Hfq is an RNA-binding protein of bacteria, and the version targeted here came from the Bacillota.

Target sequence: MNKQQNNLQDIFLNSARKNKMPVTIYLSTGFQINGTVKGFDSFTVILDSEGKQMLIYKHAITTVTPEKPILFVDNES

The site consisted mainly of strands, along with a loop and a short stretch of helix, and the binder facing it was an antibody Fv.

Starting Fv: VH: QVQLQESGPGLVKPSETLSLTCTVSGSSLSSYAVHWVRQPPGKGLEGLGVILPDGRTGYNSALMSRVTISKDNSKSQVSLKMSSLTAADTAVYYCARPPTMTGREVWGQGTTVTVSS VL: DIQMTQSPSSLSASLGDRVTISCSASQGIFSFLNWYQQKPDGTVKLLIYYTSNLASGVPSRFSGSGSGTDYTLTISSLQPEDIATYYCQQILLAPVTFGGGTKLEIK

Structure prediction before any mutation:
């Protein structure tokens, strides 16, 4: 059952997607992928890396590092 | 250039604890993961586990009760500890930085560990 | 842990032959699969990363393909220096796991 209102993950990923922010995704194996977030749902992230689309299960991701800090503006933006 | 070098005892006794150190130069442990991999004589490569830049670990499920991986970022060192050694733990032990999407990866030269009374 | 099944376990071929090595994962790994070469002296070298990308300095006779659970390493024209054992590796989920290896010999 998804938590819809206070999901920091969704706020972060949506901001990265909307701003076309370059990110580095780290897998649980330490494999690093550079790209931009194209979409996501409760279980997956779609990343564009050098023109290749990748569907990555969120449970394989440990960290998403944006190129620049994401500004968290809850309900006032 | 990034270099990894394993160090530790070459001969250890059964039931004791193996302690190996991987020293990393030319790269920050706060930016890259380190894996431990071993190869018993005449057998294939076996991943033991990984330590991530933020310190989280992931272990081989068959070995996780006996293996601990830790690091000291200020010393650029990653440690492998493995308890309750048996002859089956005789192997060459490697540390490695996993590849990125640019294909760069680095393995240490490996250190031979023999478990024998 | 994701199990990697590699076949054949050993292979003997002639110089100039096309060689194919297969690797199967116990679940989909979304092309997060690498290939390694281990020379007889024990030296381990990355050949292919993310299914099909050649690592730096790897000859173009090596290629990789596959998707889902099934992946293939191909050597288009076998050379003497290709005597080695080859391993596939999944890198999607920790712990990383390897196939059992394919020992390649030249007749």
């Amino acid at each position: 059952m998804n938590k819809q209102q206070n999901n920091l993950q969704d706020i972060f990923l949506n901001s990265a997607r909307k701003n076309k922010m370059p990110v580095t995704i780290y897998l649980s194996t330490g494999f690093q992928i550079n790209g931009t977030v194209k979409g996501f749902d409760s279980f997956t992230v779609i990343l564009d890396s050098e023109g290749k689309q990748m569907l990555i299960y969120k449970h394989a991701i440990t960290t998403v590092t944006p190129e620049k800090p994401i500004l968290f503006v809850d309900n006032e933006s | 250039q990034v270099q990894l070098q394993e160090s530790g005892p070459g001969l250890v006794k059964p039931s004791e604890t193996l302690s190996l150190t991987c020293t990393v130069s030319g790269s920050s442990l706060s930016s890259y993961a380190v894996h431990w991999v071993r190869q018993p004589p005449g057998k294939g490569l076996e991943g033991l586990g990984v330590i991530l830049p933020d310190g989280r670990t992931g272990y081989n499920s068959a070995l996780m009760s006996r293996v601990t991986i830790s690091k000291d970022n200020s010393k650029s060192q990653v440690s492998l500890k493995m308890s309750s050694l048996t002859a089956a733990d005789t192997a060459v032990y490697y540390c490695a930085r996993p590849p990125t999407m640019t294909g760069r990866e680095v393995w240490g030269q490996g250190t031979t560990v023999t478990v024998s009374s | 842990d994701i199990q990697m099944t590699q076949s054949p376990s050993s292979l003997s071929a002639s110089l100039g032959d096309r060689v194919t090595i297969s690797c199967s994962a116990s679940q989909g790994i979304f092309s997060f699969l690498n290939w390694y070469q281990q020379k007889p002296d024990g030296t381990v070298k990355l050949l292919i990363y993310y299914t099909s990308n050649l690592a730096s300095g790897v000859p173009s006779r090596f290629s990789g393909s596959g998707s889902g659970t099934d992946y293939t390493l191909t050597i288009s024209s076998l050379q003497p220096e290709d005597i080695a054992t080859y391993y596939c590796q999944q890198i999607l989920l920790a712990p990383v796991t390897f196939g059992g290896g394919t020992k390649l010999e030249i007749k």

Binder residues carry the prefix HC (heavy chain) or LC (light chain) and are numbered sequentially along each chain; residues without a prefix belong to the target. All structures and binding effects were predicted from modeled interfaces, and none was measured. Each candidate was built on and compared with the baseline, the best design up to that point.

## Candidate 1: HC R56S and HC P98L

HC Arg56, in CDR-H2, lay against Thr62 and hydrogen-bonded to Thr63, while HC Pro98, in CDR-H3, rested on Gly30. Far weaker binding was computed for the double mutation, and the baseline stood. The model could not place the binder reliably, leaving no contacts to interpret. Either the shorter serine or the bulkier leucine could have been responsible.

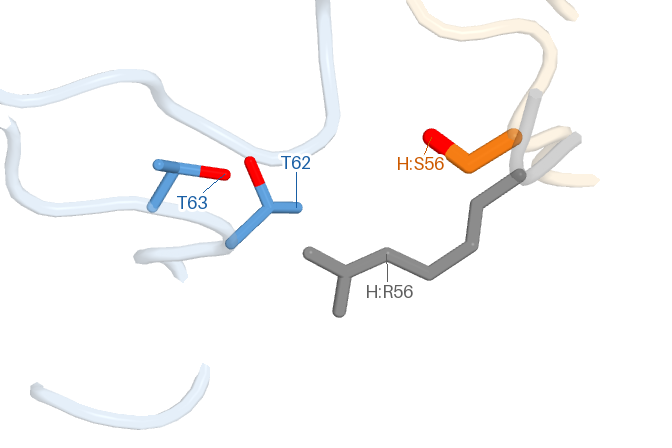
HC R56S beside Thr62 and Thr63, with the old side chain gray, the new one orange and target residues blue. Only one of the repeated predictions is pictured each time, with dashes for its possible hydrogen bonds; a bond that most other predictions lack is treated as absent in the text.

## Candidate 2: HC L52N

HC Leu52, in CDR-H2, touched Thr62. With asparagine there, predicted affinity was maintained, and the mutation was not kept. The new amide hydrogen-bonded to the backbone of Ser28 and Gly30, and HC Pro53 reached Tyr26. The leucine's packing and the bond from HC Arg56 to Thr63 disappeared, so gains and losses probably canceled.

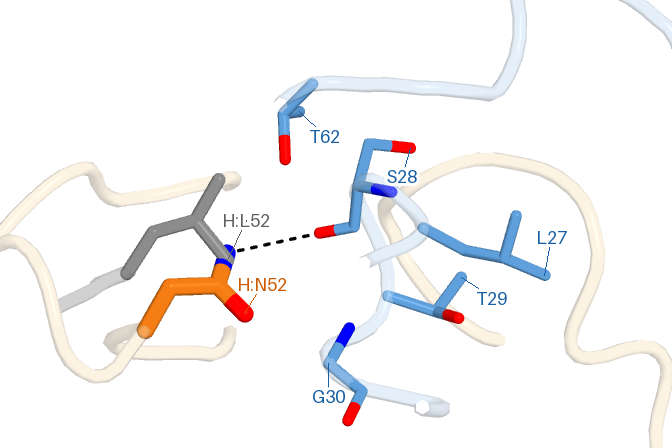
HC L52N with Leu27 through Gly30 and Thr62.

## Candidate 3: HC P99G

HC Pro99, in CDR-H3, sat against Phe31. Relative to the baseline, glycine improved predicted binding, and this design became the new baseline. HC Gly99 formed a backbone-to-backbone hydrogen bond with Gln32. Elsewhere, HC Thr100 met Gln32, HC Thr102 met Glu50 and HC Pro53 met Tyr26. Proline lacks an amide hydrogen and restricts the backbone, so removing it likely let the loop settle along the target's strand.

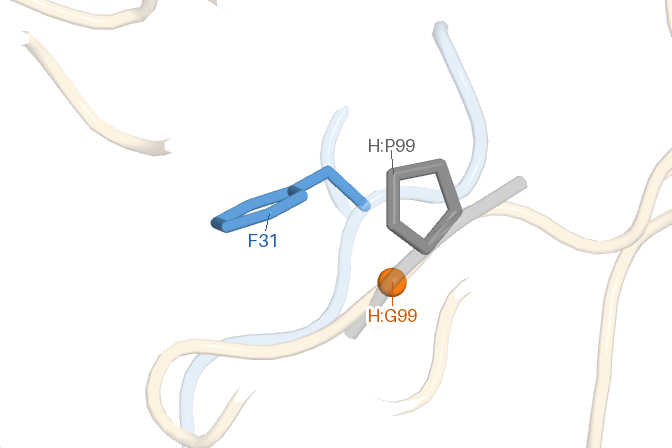
HC P99G next to Phe31.

## Candidate 4: HC P98G

The neighboring HC Pro98 contacted Gly30. Modeling suggested that the binder retained its affinity upon this mutation, which was not adopted. The glycine made no lasting contact. HC Ala33 touched Gly30, but HC Tyr32 left Gln32, HC Thr102 left Glu50 and LC Tyr50 left Lys52. Unlike its neighbor, this glycine brought no new backbone bond, which may explain the lack of benefit.

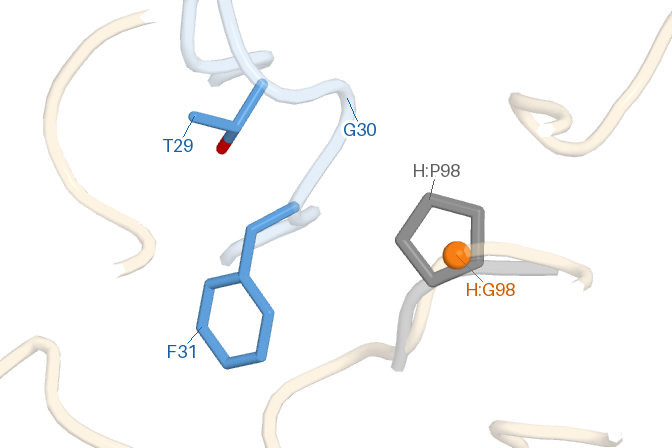
HC P98G with Thr29, Gly30 and Phe31.

## Candidate 5: HC S31Y and HC H35S

In CDR-H1, HC Ser31 made a backbone hydrogen bond to Gln32, and HC His35 touched Thr29 and bonded to its backbone. Tighter binding was computed for the pair, and both mutations entered the baseline. HC Tyr31 made backbone hydrogen bonds to Tyr26 and Gln32 and also leaned on Gln32. HC Ser35 had no consistent contact, but HC Val50 now met Thr29. Better coverage of the strands or more room around Thr29 could explain the gain; neither mutation was tested alone.

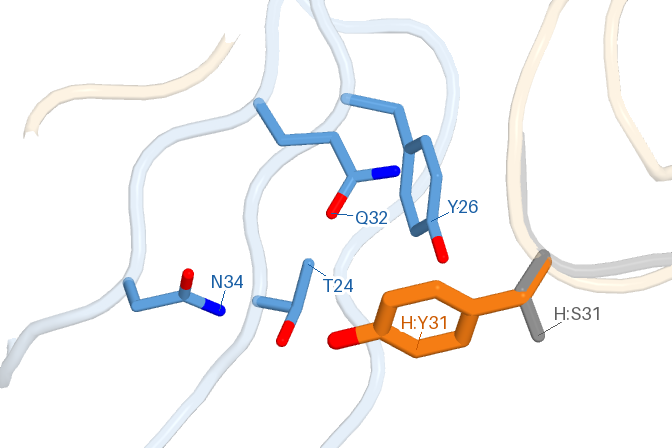
HC S31Y with Thr24, Tyr26, Gln32 and Asn34.

## Candidate 6: HC M101H

HC Met101, in CDR-H3, nestled among Phe31, Ile33 and Met54, and its backbone paired with that of Gln32. Predicted affinity worsened with histidine, so methionine stayed. HC His101 kept the backbone bond and Ile33, touched Asn34, and hydrogen-bonded to Ser49 and the Asn34 backbone. It abandoned Phe31 and Met54, while HC Val50 and HC Thr102 also lost their contacts. The added polar bonds apparently could not replace a flexible nonpolar side chain in a hydrophobic patch.

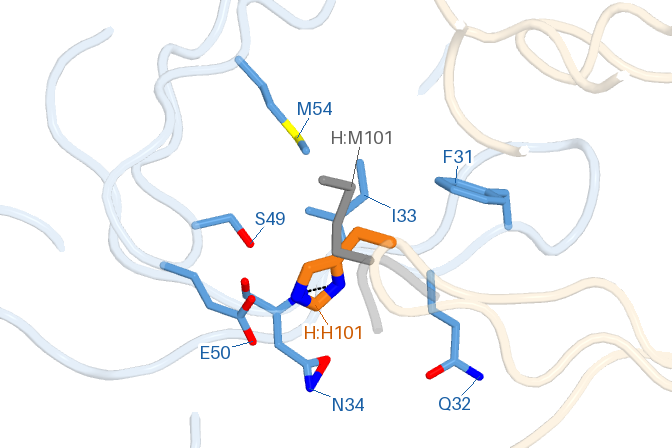
HC M101H with Phe31 through Asn34, Ser49, Glu50 and Met54.

## Candidate 7: LC N53D

LC Asn53, in CDR-L2, hydrogen-bonded to Lys52. Aspartate did essentially nothing to predicted binding and was not carried forward. The hydrogen bond became a salt bridge. At a protein surface, the cost of stripping water from two charges often offsets their attraction, which may have happened here.

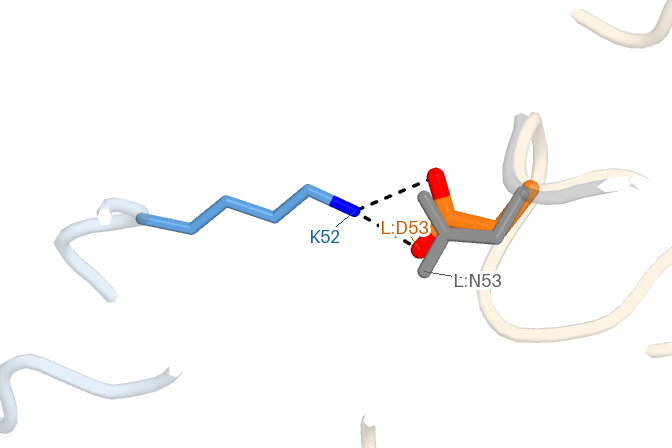
LC N53D opposite Lys52.

## Candidate 8: HC D54E

HC Asp54, in CDR-H2, only grazed Thr63. In the model, the glutamate variant held its affinity, leaving the baseline unchanged. The longer side chain brushed Thr62 and Thr63 without engaging either. HC Arg56 lost its hydrogen bonds to both threonines, and HC Val50 left Thr29. That these losses cost so little suggested that none was essential.

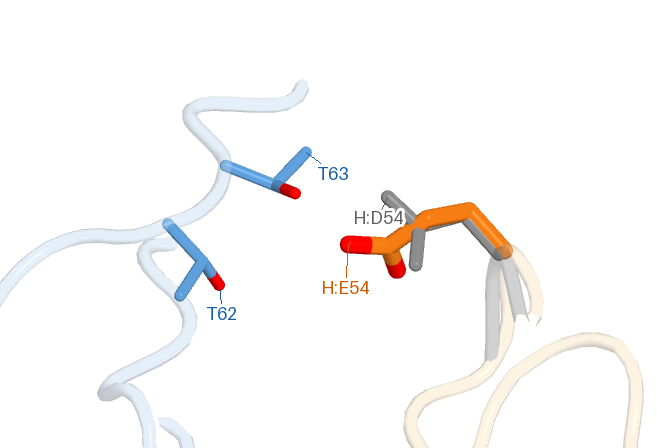
HC D54E near Thr62 and Thr63.

## Candidate 9: HC T102M

HC Thr102, in CDR-H3, rested against Glu50. Computed binding was unaltered by methionine, and threonine was retained. The new side chain touched the same glutamate and nothing more. A charged loop residue presumably offered little for the extra nonpolar length to bury.

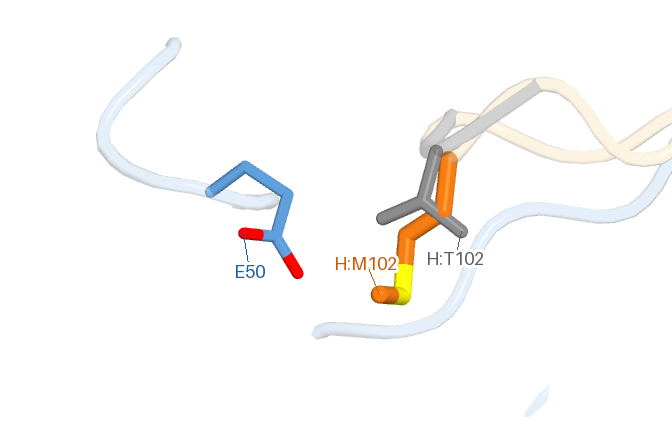
HC T102M alongside Glu50.

## Candidate 10: LC N53E

LC Asn53, still hydrogen-bonded to Lys52, was changed to glutamate. Predicted affinity stayed level, as did the baseline. LC Glu53 lay along the lysine and formed a salt bridge with it. With acids of both lengths matching asparagine, charge pairing here seemed to add little to a neutral hydrogen bond.

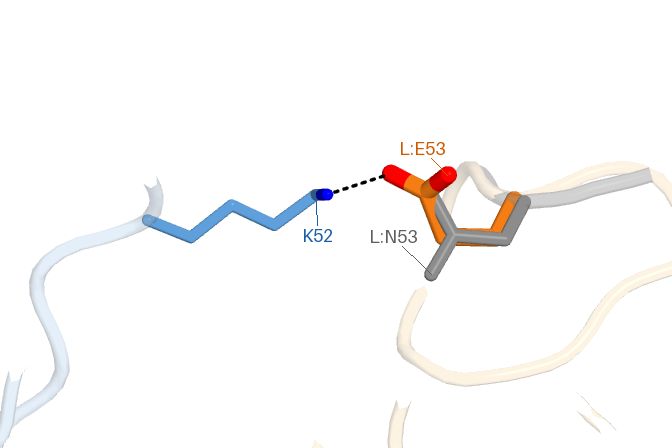
LC N53E facing Lys52.

## Candidate 11: HC M101H and LC A94P

HC Met101 contacted Phe31, Ile33, Met54 and the Gln32 backbone. LC Ala94, in CDR-L3, touched Ser28 and Thr29 and made a backbone hydrogen bond to Ser28. Together the mutations sharply reduced predicted binding, and both were dropped. No dependable arrangement of the complex emerged. The loss exceeded that from histidine alone, plausibly because two separate anchors were disturbed at once.

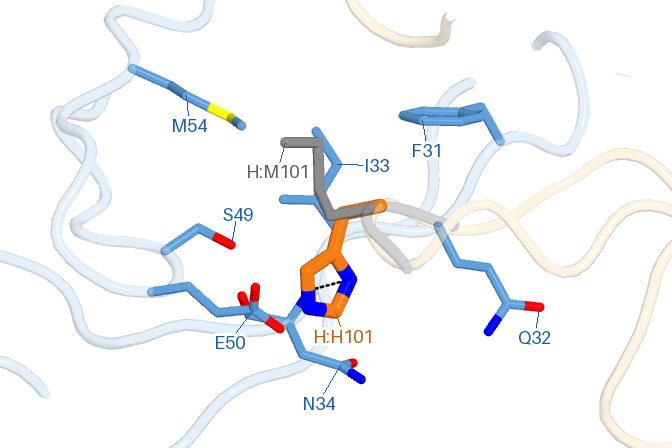
HC M101H, one of the two mutations, with Phe31 through Asn34, Ser49, Glu50 and Met54.

## Candidate 12: LC F30I and LC I91V

LC Phe30, in CDR-L1, covered Leu55, Ile56 and Tyr57. LC Ile91, in CDR-L3, touched Phe31 and made a backbone hydrogen bond to Thr29. Modeling indicated that the double mutant retained its affinity, and the baseline remained. LC Ile30 reached Ile56 and Tyr57 but not Leu55, while LC Val91 preserved both contacts. This result alone could not distinguish two neutral mutations from two opposing ones.

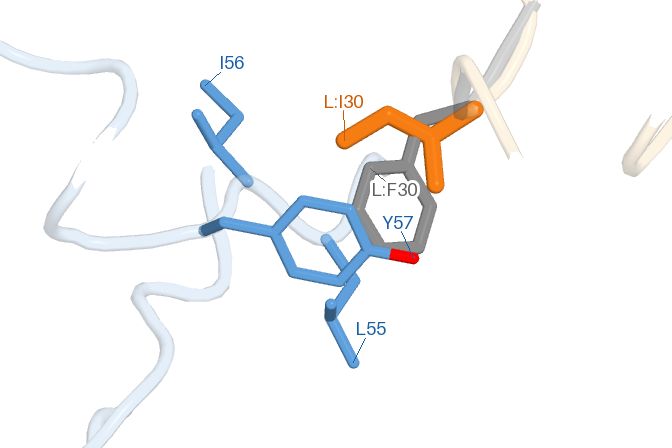
LC F30I, from the double mutant, with Leu55, Ile56 and Tyr57.

## Candidate 13: LC F30I

LC Phe30, lying over Leu55, Ile56 and Tyr57, was now changed by itself. Tighter binding was computed, and the mutation joined the baseline. Isoleucine kept all three partners, so the contacts did not explain the gain, though a compact branched side chain may have fitted better than a ring. The comparison with candidate 12 implied that LC I91V had canceled the benefit.

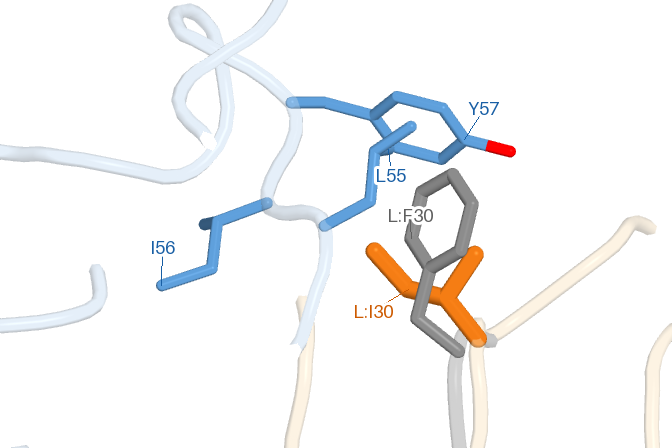
LC F30I with Leu55, Ile56 and Tyr57.

## Candidate 14: LC A94P

LC Ala94 sat against Ser28 and Thr29, with its backbone bonded to Ser28. Predicted affinity fell with proline, and alanine was kept. Proline touched both residues but lost the hydrogen bond, as expected of a residue with no amide hydrogen. HC Tyr31 also lost its bond to Tyr26, and HC Arg56 its bond to Thr63. New contacts from HC Leu52 to Ser28 and from LC Ser52 to Lys52 evidently did not compensate. The missing backbone bond was the likeliest cause, and may have contributed in candidate 11.

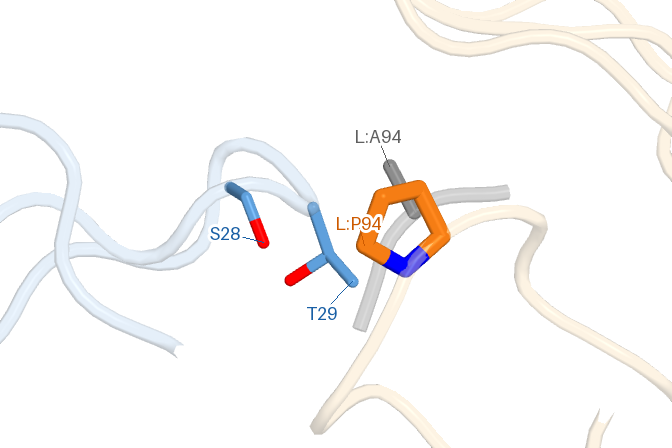
LC A94P at Ser28 and Thr29.

## Candidate 15: HC T100N

HC Thr100, in CDR-H3, leaned on Gln32. Asparagine made essentially no difference to modeled binding and was set aside. It kept that contact, although HC Met101 lost its backbone bond to Gln32. Either small polar residue seemed adequate, and the lost bond appeared dispensable while the rest of the loop held.

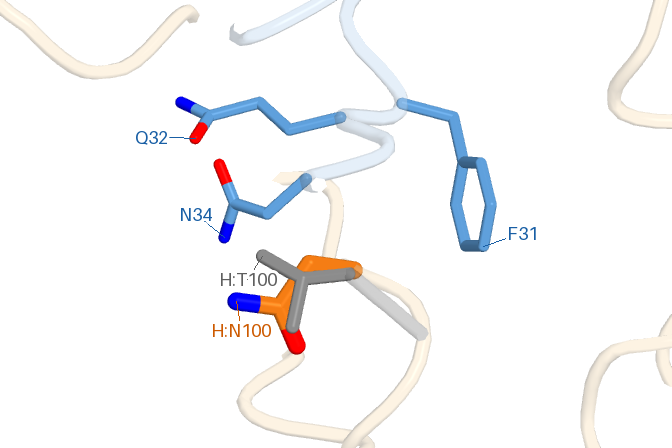
HC T100N with Phe31, Gln32 and Asn34.

## Candidate 16: HC M101H

This mutation was repeated on the baseline containing LC Ile30, where HC Met101 still met Phe31, Ile33, Met54 and the Gln32 backbone. Modeling suggested that the binder lost affinity, and methionine again stayed. Histidine once more exchanged Phe31 and Met54 for Asn34 and Ser49, and HC Thr102 left Glu50. The repeat strengthened the inference that nonpolar packing mattered more here than added hydrogen bonds.

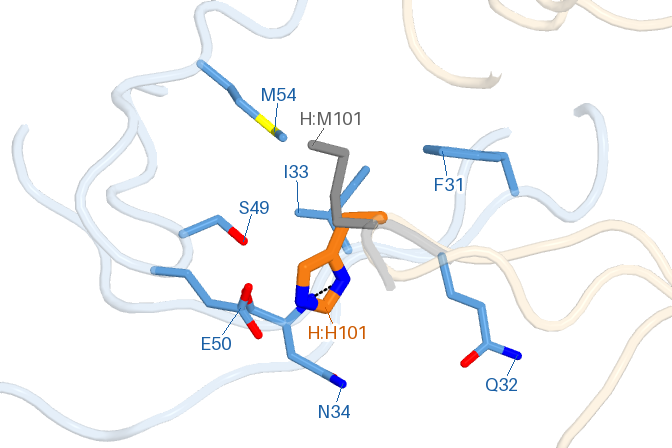
HC M101H with Phe31 through Asn34, Ser49, Glu50 and Met54.

## Candidate 17: HC R104L and LC I91V

HC Arg104, in CDR-H3, had no persistent contact with the target, while LC Ile91 touched Phe31 and bonded through its backbone to Thr29. Much weaker binding was computed, and neither mutation was kept. LC Val91 preserved its contacts, and HC Leu104 reached Phe31. HC Pro98 shifted from Gly30 to Phe31, HC Leu52 met Gly30, and both HC Gly99 and HC Thr100 lost hold of Gln32. The leucine may have pulled CDR-H3 out of register, but it was never tested alone, and the valine was already suspect.

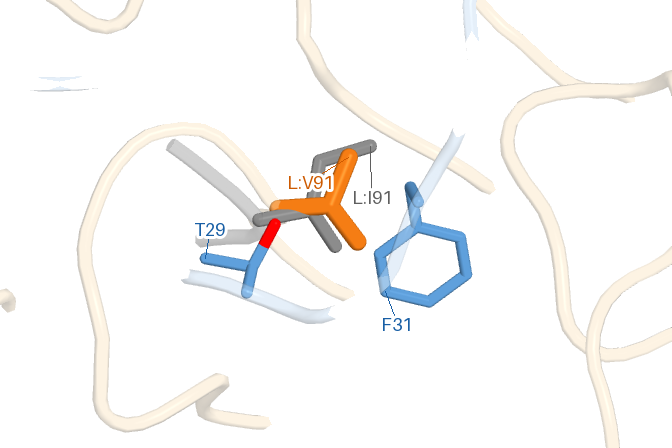
LC I91V with Thr29 and Phe31.

## Candidate 18: HC Y31R and HC L52Y

HC Tyr31 made backbone hydrogen bonds to Tyr26 and Gln32, and HC Leu52 touched Thr62. Predicted affinity declined for the pair, and the baseline stood. HC Arg31 kept both bonds. HC Tyr52 contacted Ser28 and Thr62 and bonded to the Ser28 backbone, but HC Arg56 stopped packing against Thr62 and HC Met101 lost its backbone bond to Gln32. Crowding by the larger ring was one possible cause, though the arginine's share could not be separated.

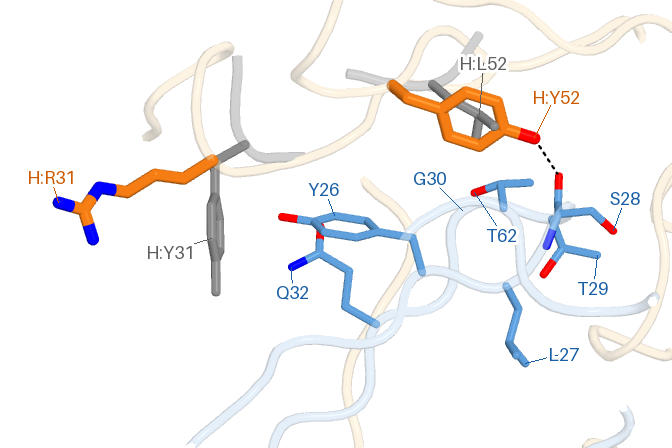
HC L52Y and HC Y31R with Tyr26 through Gly30, Gln32 and Thr62.

## The resulting design

The best design overall was candidate 13, carrying HC S31Y, HC H35S, HC P99G and LC F30I. It was predicted to bind far better than the starting Fv, with a confidently modeled interface.

Final Fv: VH: QVQLQESGPGLVKPSETLSLTCTVSGSSLSYYAVSWVRQPPGKGLEGLGVILPDGRTGYNSALMSRVTISKDNSKSQVSLKMSSLTAADTAVYYCARPGTMTGREVWGQGTTVTVSS VL: DIQMTQSPSSLSASLGDRVTISCSASQGIISFLNWYQQKPDGTVKLLIYYTSNLASGVPSRFSGSGSGTDYTLTISSLQPEDIATYYCQQILLAPVTFGGGTKLEIK

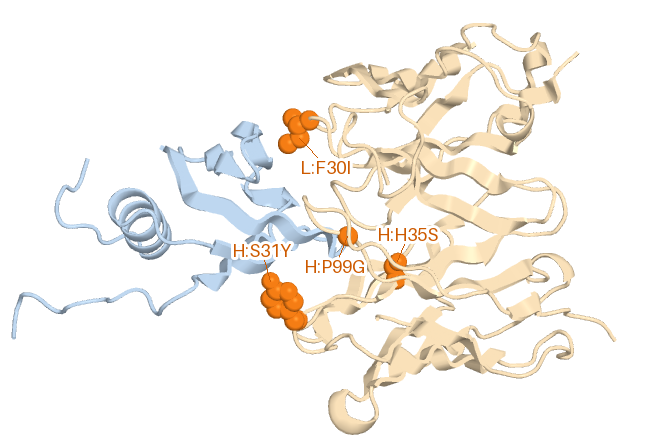
The final complex, with the target pale blue, the binder pale orange and the side chains that differ from the start as orange spheres.

## What this target wants

The predictions favored backbone hydrogen bonds to the strand around Gln32 and to the Ser28–Thr29 loop. Glycine at HC 99 and alanine at LC 94 supplied such bonds, and proline did worse at both positions. Tyrosine at HC 31, which bonded through its backbone to Tyr26 and Gln32, was favored together with serine at HC 35.

The hydrophobic surface called for well-fitted nonpolar side chains: methionine at HC 101 against Phe31, Ile33 and Met54, isoleucine at LC 30 over Leu55 through Tyr57, and probably isoleucine rather than valine at LC 91. LC Phe32, spanning Leu27, Phe31, Ile33 and Ile56, also looked central but was never varied.

The substitutions tried at LC 53, HC 54, HC 100 and HC 102 brought no predicted gain, even when they made salt bridges, and neither did HC L52N or HC P98G. The predictions argued against histidine at HC 101, proline at LC 94 and especially the two combined. They also disfavored HC R56S with HC P98L, HC R104L with LC I91V, and HC Y31R with HC L52Y, though only as pairs.